The target is a MoaD/ThiS family protein from Candidatus Lokiarchaeota, shown here as a sequence that may be one domain of the full protein.

Target sequence: MKEMNSITIELRIFANLRDILGFKITKLDITKGSTIRDLLFYIRDNFSAGADFIQNVLDSTGEKMLPYVKILINGRILMGSNLLKTEINEENSVIAIFPPVGGG

Starting design, a 79-residue minibinder: PSESYRRELEEFIRELRRILEQLGDDDPVAEDIRDIIDYLEDLKKNGPDVDPEDVREFRRFFIGQWRHLARKARERRSQ

In silico complex, binder last:
Amino acid sequence: MKEMNSITIELRIFANLRDILGFKITKLDITKGSTIRDLLFYIRDNFSAGADFIQNVLDSTGEKMLPYVKILINGRILMGSNLLKTEINEENSVIAIFPPVGGG
Amino acid sequence: PSESYRRELEEFIRELRRILEQLGDDDPVAEDIRDIIDYLEDLKKNGPDVDPEDVREFRRFFIGQWRHLARKARERRSQ
């Protein structure tokens, strides 16, 4: 019952974020319904380069994505002022994180 | 999912490969483009059901930026 709220997702990391984190692809177990913000903070807290990662993705308040950073869920680009509140609910979701192209 | 979704991915990949041809193998942008192509190939083969319009929006948002970077790389090399 406790583990029934856990889903596995695939995280794909691109460009200079790959150099920061040291991987291109990993699988993570997260709580079903976790938001994109929750996922980004999980990465910050659970990888050795997480502090560098988060500074390249969120502004200093942690409330907004930096300009030209894009996140896709299963190929769908997330847009709008509430993108960080988007929930991840599906087993085997693929989350792709793109920093600014050519800007890093 | 439709043939249109797969065609959109194939067209996006083809355009990225053309940009890649304009860059030197050592160019950092070339590595980024190769990684994106790998992602799109995987999405084409094994991806979940994706709305073709989402692929078109992704392409529209990114392709101009990559063409611009390739153009700048050519300009640096010419003089």
């Amino acid at each position: 019952m406790k583990e029934m709220n856990s889903i596995t997702i695939e995280l794909r990391i691109f460009a200079n974020l790959r150099d920061i984190l040291g991987f291109k692809i990993t699988k993570l177990d997260i709580t079903k319904g976790s938001t994109i913000r929750d996922l980004l903070f999980y990465i910050r807290d659970n990888f050795s380069a997480g502090a560098d990662f988060i500074q390249n993705v969120l502004d200093s308040t942690g409330e907004k994505m930096l300009p030209y950073v894009k996140i896709l869920i299963n190929g769908r680009i997330l847009m709008g002022s509430n993108l960080l509140k988007t929930e991840i609910n599906e087993e085997n979701s693929v989350i792709a994180i793109f920093p600014p192209v050519g800007g890093g | 999912p439709s043939e249109s979704y797969r065609r959109e991915l194939e067209e996006f990949i083809r355009e990225l490969r053309r940009i890649l041809e304009q860059l030197g193998d050592d160019d950092p942008v070339a590595e980024d483009i190769r990684d994106i192509i790998d992602y799109l190939e995987d999405l084409k083969k094994n991806g979940p059901d994706v709305d073709p319009e989402d692929v078109r929006e992704f392409r529209r948002f990114f392709i101009g930026q990559w063409r611009h970077l390739a153009r700048k790389a050519r300009e640096r090399r010419s003089q």

Structures and outcomes alike are computed throughout; none of them has been measured in an experiment.

## Design 1: D35E

There is reason to expect that D35E makes binding to the target weaker, so the incumbent, here the starting design, stays. Asp35 sits on the binder's helix 2. It lies against the target's Phe14, on a strand, and forms salt bridges with the target's Arg18 and Lys24. Glu35 keeps the negative charge but is one carbon longer, and the model cannot place it with confidence. The extra length may not suit a position already fitted to two basic residues.

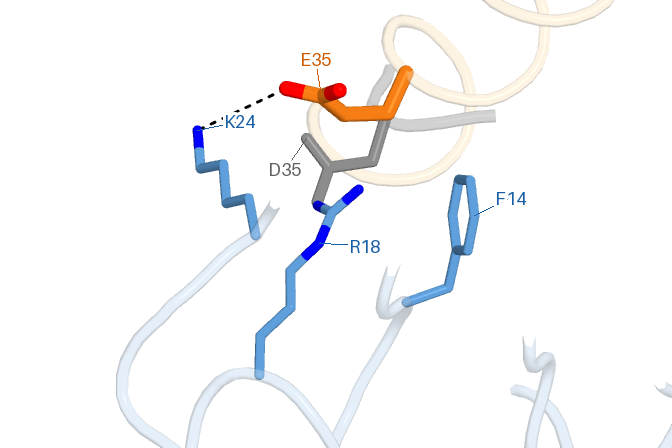
D35E on the binder, with the old side chain in gray, the new one in orange and the target's Phe14, Arg18 and Lys24 in blue. Here and below, any dashes link polar atoms that lie close in one sampled model; the text follows the consensus of the predictions, so the two can differ.

## Design 2: F58Y, F61Y and Q65P

In the model, F58Y, F61Y and Q65P together render the binder less sticky toward the target, and the incumbent is kept. All three positions are on helix 3. Phe58 rests on the target's Leu72 and Phe98, Phe61 lies on Lys70, and Gln65 only grazes Val101. None of the replacements has a reliable predicted position. Proline is a poor fit inside most helices, which may contribute, but the three changes came together and the loss cannot be assigned to any one.

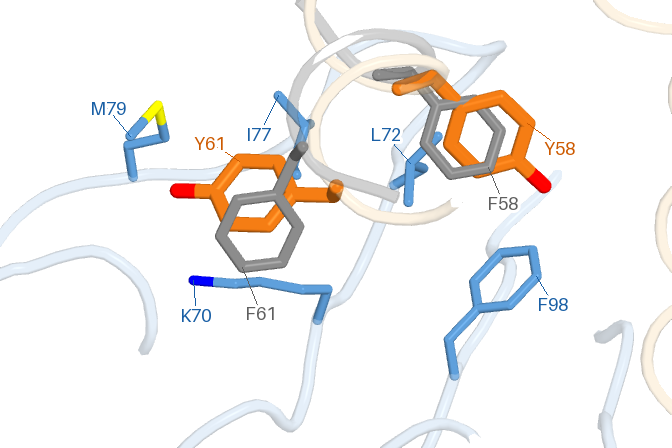
F58Y and F61Y modelled onto the earlier design's pose, near the target's Lys70, Leu72, Ile77, Met79 and Phe98.

## Design 3: V50I

V50I likely makes the binder, relative to the incumbent, a tighter binder, and it becomes the new incumbent. Residue 50 is in the loop leading to helix 3. Val50 has only a light contact with the target's Asn74; Ile50 touches both Asn74 and the neighboring Gly75, still lightly. Elsewhere, the binder's Phe58 now also rests on the target's Ile77. The larger aliphatic side chain probably covers a little more of this loop surface.

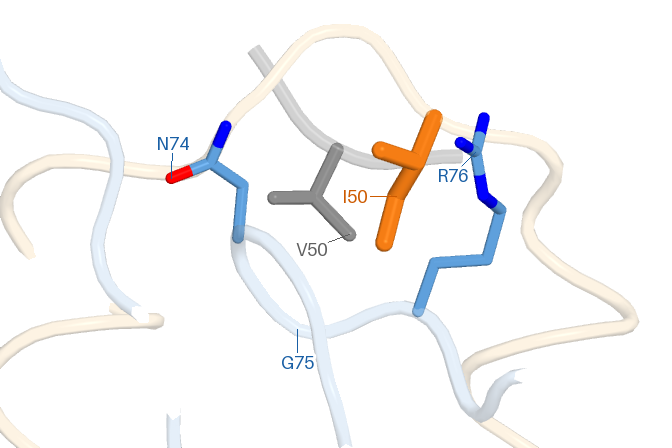
V50I on the binder, beside the target's Asn74, Gly75 and Arg76.

## Design 4: E31G, D32W and F58L

The combination of E31G, D32W and F58L is worth a look, because it is predicted not to move binding to the target; the incumbent stays. Glu31 and Asp32, on helix 2, both form salt bridges in the incumbent, Glu31 with the target's Lys24 and Asp32 with its Arg18. Gly31 retains a faint touch on Arg18, while Trp32 lies over Ala15 and Asn16. On helix 3, Leu58 keeps Leu72 and Ile77 but gives up Phe98. Lost charge pairing may be offset by new nonpolar contact, though the separate effects stay hidden.

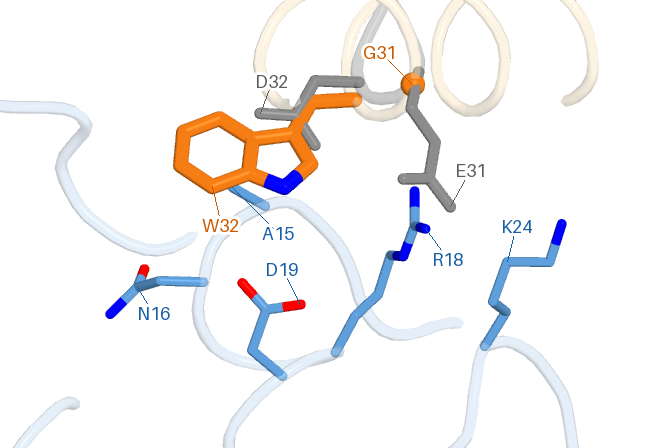
E31G and D32W on the binder, near the target's Ala15, Asn16, Arg18, Asp19 and Lys24.

## Design 5: L69G

There is reason to expect that L69G makes binding to the target much weaker, and the incumbent stays. Leu69, on helix 3, covers the target's Val101, a loop residue. Glycine has no side chain with which to do so, and the model offers no dependable placement for the variant. Loss of nonpolar contact is a likely reason, perhaps along with the added flexibility glycine brings to a helix.

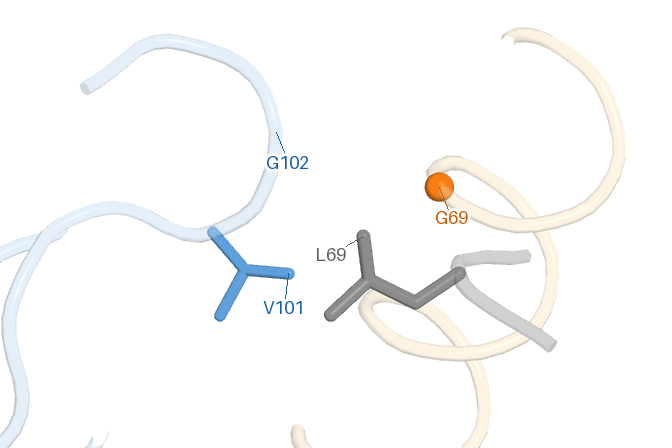
L69G modelled onto the earlier design's pose, by the target's Val101 and Gly102.

## Design 6: Y39F, F58W and F61I

In the model, Y39F, F58W and F61I together render the binder far less sticky toward the target, leaving the incumbent in place. Tyr39, on helix 2, lies among the target's Arg12, Phe14, Ala96 and Phe98, and its side chain hydrogen-bonds to the backbone of Gly75. Phe39 cannot make that bond, since it lacks the hydroxyl. On helix 3, Phe58 and Phe61 cover Leu72, Ile77, Phe98 and Lys70. The new contacts cannot be read with any confidence, and the three effects cannot be separated.

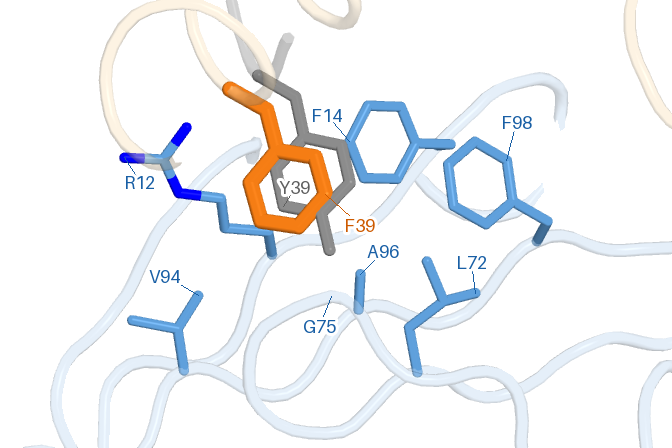
Y39F on the binder, amid the target's Arg12, Phe14, Leu72, Gly75, Val94, Ala96 and Phe98.

## Design 7: E31A

E31A likely makes the binder, relative to the incumbent, a much looser binder, so the incumbent is retained. Glu31, on helix 2, lies against the target's Arg18 and forms a salt bridge with Lys24. Alanine is small and uncharged, and its predicted pose is not trustworthy. Losing a negative charge beside two basic residues is a plausible cause. It is not a complete one: E31G also removes that charge, yet design 4, which carried it with two other changes, held level.

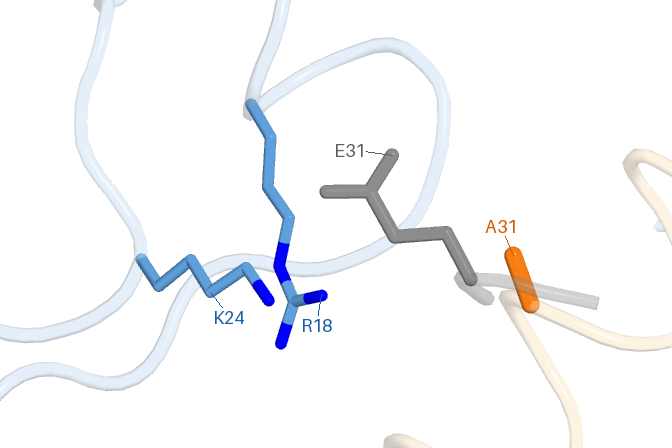
E31A on the binder, next to the target's Arg18 and Lys24.

## Design 8: F61S

F61S is worth a look, because it is predicted not to move binding to the target; the incumbent stays. Phe61, on helix 3, lies along the target's Lys70, a strand residue. Ser61 is small and polar and merely grazes that lysine. The binder's Asp35 also loses its close packing on Lys24. Despite the thinner contact, the forecast is level, which suggests that the aromatic ring on Lys70 contributes little here.

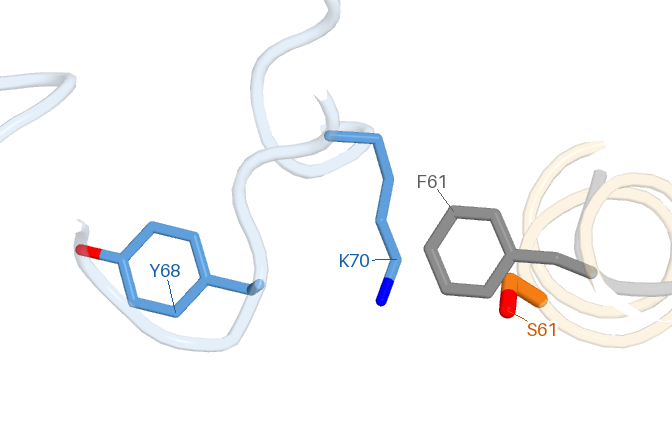
F61S on the binder, with the target's Tyr68 and Lys70.

## Design 9: F62Q

There is reason to expect that F62Q makes binding to the target stronger, and it becomes the new incumbent, joining V50I. Phe62, on helix 3, rests on the target's Lys70 and Phe98; Gln62 makes only light contact with Phe98 and Val101. Asp42 gains packing on Arg12, but three other contacts disappear: Glu31's salt bridge with Lys24, Tyr39's hydrogen bond to the Gly75 backbone, and Phe58's packing on Ile77. On balance, the listed contacts do not explain the predicted gain.

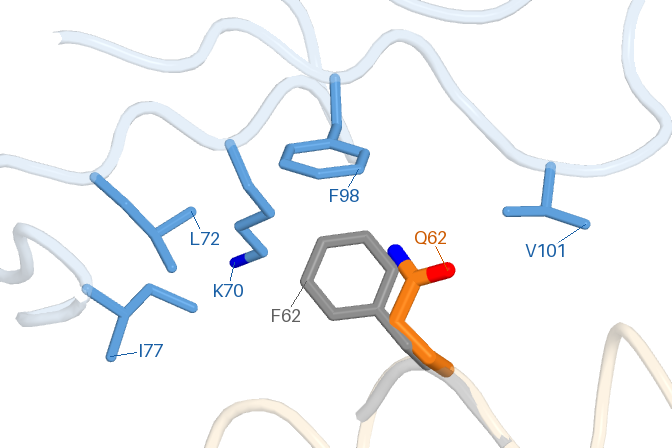
F62Q on the binder, near the target's Lys70, Leu72, Ile77, Phe98 and Val101.

## Design 10: L69G

In the model, L69G, now tried with Gln62 present, renders the binder no more or less sticky toward the target, and the incumbent stays. Leu69 covers the target's Val101 and Gly102, and Gly69 has no lasting contact with the target. Tyr39 gains packing on Leu72 and Phe58 on Ile77, while Asp42 loses Arg12. Those gains may compensate for the missing leucine. The same change was predicted to be very costly in design 5, so its effect appears to depend on the surrounding sequence.

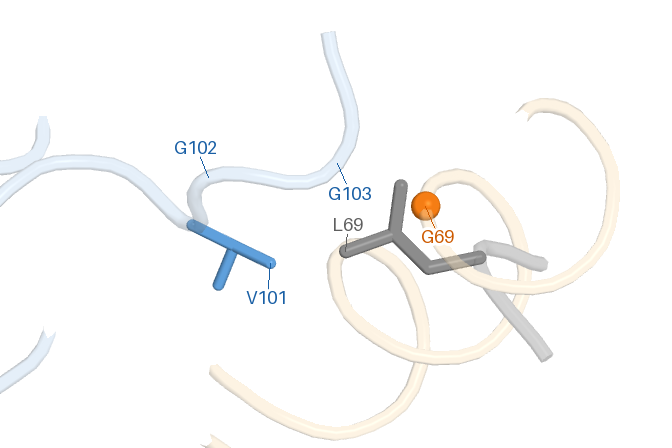
L69G on the binder, close to the target's Val101, Gly102 and Gly103.

## Design 11: I36F

I36F likely makes the binder, relative to the incumbent, a much looser binder, and the incumbent is kept. Ile36, on helix 2, rests on two aromatic strand residues of the target, Phe14 and Phe98. Phenylalanine is also nonpolar, so the character of the contact should be preserved, yet the model finds no convincing position for it. A larger, flat ring may simply not fit where the branched isoleucine does.

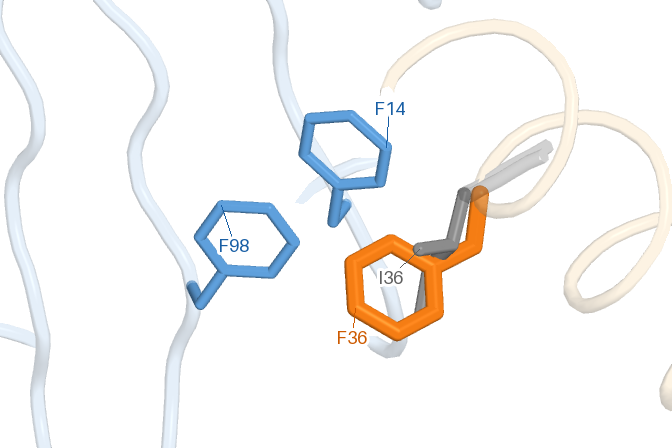
I36F on the binder, facing the target's Phe14 and Phe98.

## Design 12: P28R

P28R is worth a look, because it is predicted to improve binding to the target, and it becomes the new incumbent alongside V50I and F62Q. Pro28, on helix 2, has no stable contact with the target. The side chain of Arg28 hydrogen-bonds to the backbone of the target's Ala15 and forms a salt bridge with Asp19, on the target's helix. A long, positively charged side chain probably suits this spot because it can reach an acidic partner.

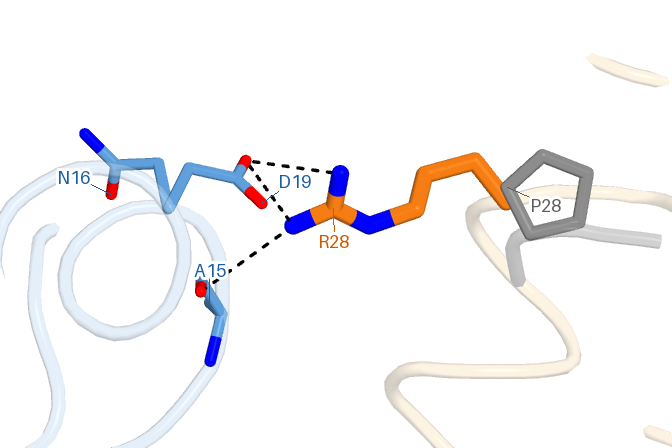
P28R on the binder, reaching toward the target's Ala15, Asn16 and Asp19.

## Design 13: D32L, D35E and Y39E

There is reason to expect that D32L, D35E and Y39E together make binding to the target much weaker, and the incumbent stays. All three lie on helix 2. Asp32 rests on the target's Ala15, Asp35 holds salt bridges with Arg18 and Lys24, and Tyr39 covers Arg12, Phe14, Ala96 and Phe98. No replacement has a dependable pose. Putting a charged glutamate among Phe14, Ala96 and Phe98 is a likely burden, but the combination leaves each share of the loss unknown.

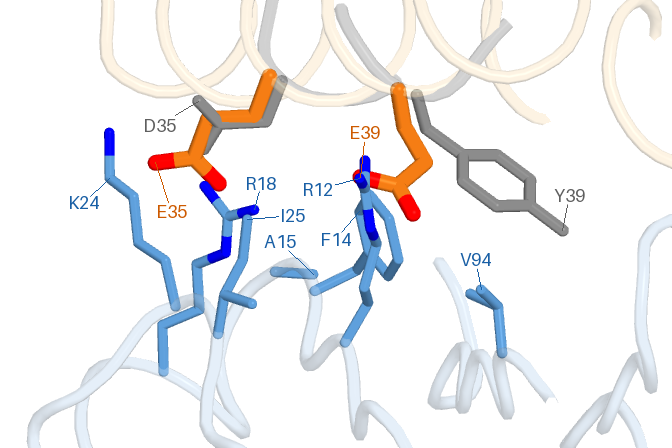
D35E and Y39E modelled onto the earlier design's pose, around the target's Arg12, Phe14, Ala15, Arg18, Lys24, Ile25 and Val94.

## Design 14: Y39Q, Q62N and Q65M

In the model, Y39Q, Q62N and Q65M together render the binder far less sticky toward the target, so the incumbent remains. Tyr39 again contributes the broadest contact, over Arg12, Phe14, Ala96 and Phe98. On helix 3, Gln62 lightly touches Phe98 and Gln65 lies on Val101. The replacements' positions are too uncertain to interpret. Glutamine lacks tyrosine's aromatic ring, which may matter beside Phe14 and Phe98, though the other two changes could share the blame.

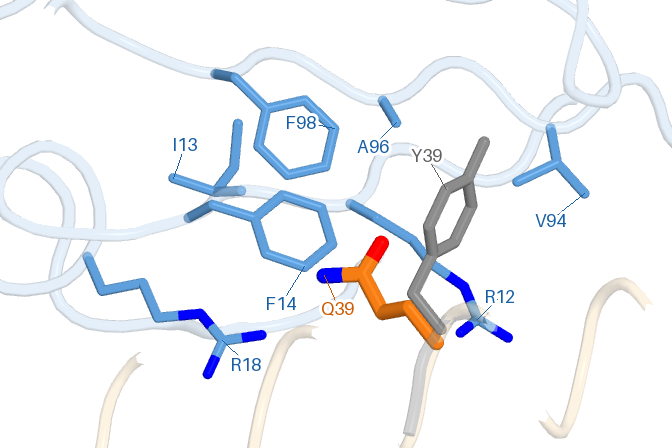
Y39Q modelled onto the earlier design's pose, amid the target's Arg12, Ile13, Phe14, Arg18, Val94, Ala96 and Phe98.

## Design 15: D54G

D54G likely makes the binder, relative to the incumbent, neither tighter nor looser, and the incumbent stays. Asp54, on helix 3, lies against the target's Arg76 in a loop. Gly54 loses that contact and brushes Ile77 instead. Meanwhile, the binder's Ile50 moves into contact with Arg76, which may make up for the missing side chain.

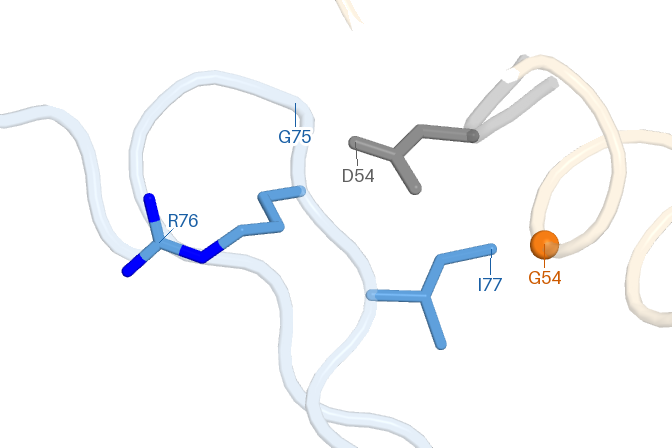
D54G on the binder, by the target's Gly75, Arg76 and Ile77.

## Design 16: F58Y

F58Y is worth a look, because it is predicted to impair binding to the target severely; the incumbent is kept. Phe58, on helix 3, covers the target's Leu72, Ile77 and Phe98. Tyr58 still rests on Leu72 and Phe98 but loses Ile77, while Ile50 gains contact with Arg76. The added hydroxyl may be unwelcome against these nonpolar residues. Even so, the modest shift in contacts does not fully account for so large a predicted drop.

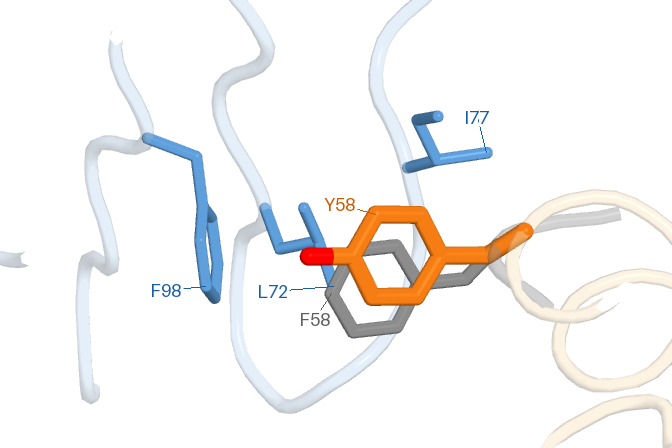
F58Y on the binder, against the target's Leu72, Ile77 and Phe98.

## Design 17: D35N

There is reason to expect that D35N makes binding to the target much weaker, and the incumbent stays. Asp35 packs on the target's Phe14, Arg18 and Lys24 and forms salt bridges with the two basic residues. Asparagine is nearly the same size but neutral, and the model does not settle on a pose for it. Since size hardly changes, the lost negative charge is the likeliest reason.

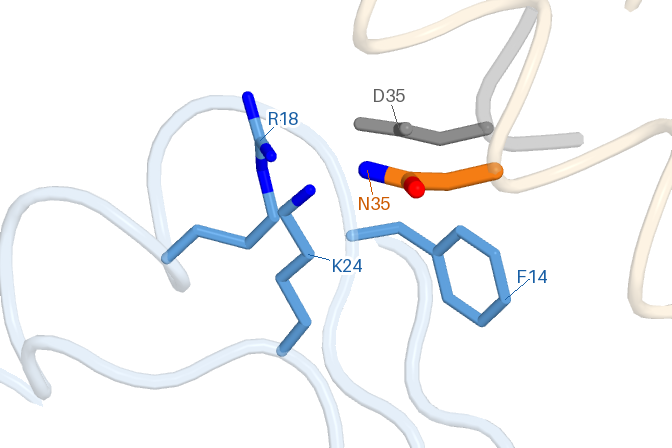
D35N on the binder, beside the target's Phe14, Arg18 and Lys24.

## Design 18: P48Y, D51P and R67G

In the model, P48Y, D51P and R67G together render the binder stickier toward the target, and the set becomes the new incumbent. Residues 48 and 51 are in the loop before helix 3. Tyr48 keeps proline's contact with the target's Asn74, and Pro51 lies on Arg76, where Asp51 had no stable contact. Residue 67, on helix 3, has none before or after. Asp54 gains packing on Ile77, but Arg28 now sits near the like-charged Arg18. The added loop contact may help, though no single change can be credited.

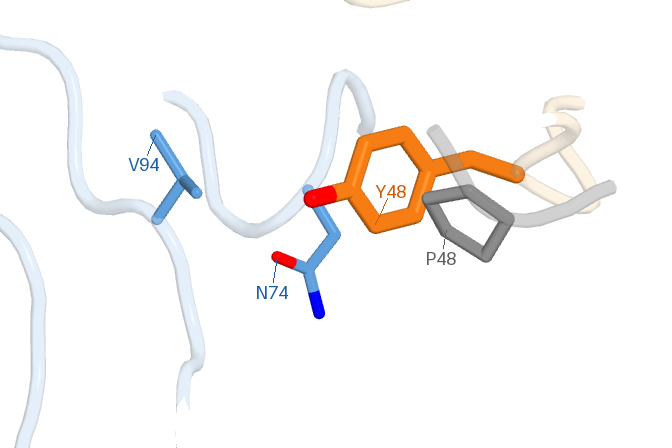
P48Y on the binder, near the target's Asn74 and Val94.

## The best design

Design 18 is the overall best, predicted to bind far better than the start. It carries V50I, F62Q, P28R, P48Y, D51P and R67G.

Final design: PSESYRRELEEFIRELRRILEQLGDDDRVAEDIRDIIDYLEDLKKNGYDIPPEDVREFRRFQIGQWGHLARKARERRSQ

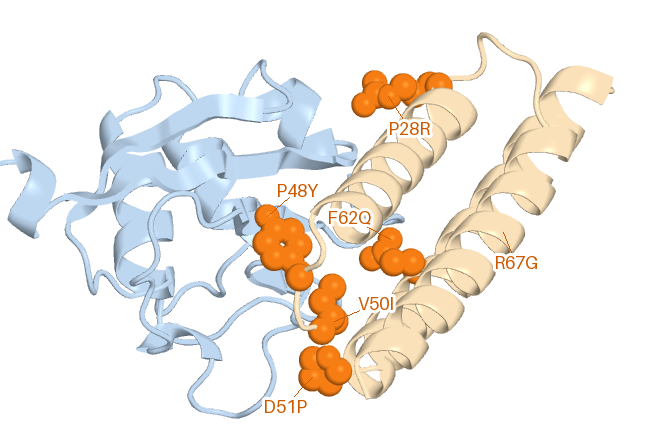
The whole final complex, with the target in pale blue, the binder in pale orange and the side chains that differ from the start as orange spheres.

## What this target wants from a binder

The predictions favor an acidic residue on helix 2 facing the target's Arg18 and Lys24. At position 35 this should be aspartate: the longer glutamate and the neutral asparagine each fare worse alone. Glu31 is less certain, since alanine is very costly but glycine is tolerated within a combination. Near the target's Asp19, the predictions favor a basic side chain, as Arg28 shows.

Around the target's Phe14, Leu72, Ile77 and Phe98, they favor a close nonpolar fit. Ile36 should not become phenylalanine, and Phe58 should not become tyrosine. Tyr39 looks worth keeping, because every combination that replaces it fares far worse, but no design tests it alone.

Polar or small residues are acceptable in places on helix 3. Gln62 is favored over phenylalanine, Ser61 holds level, and Gly54 costs little. Leu69 is best treated with caution, because its loss is costly in one background and neutral in another. In the loop facing the target's Asn74, Gly75 and Arg76, isoleucine at 50 is favored; Tyr48 and Pro51 are promising only as part of a set.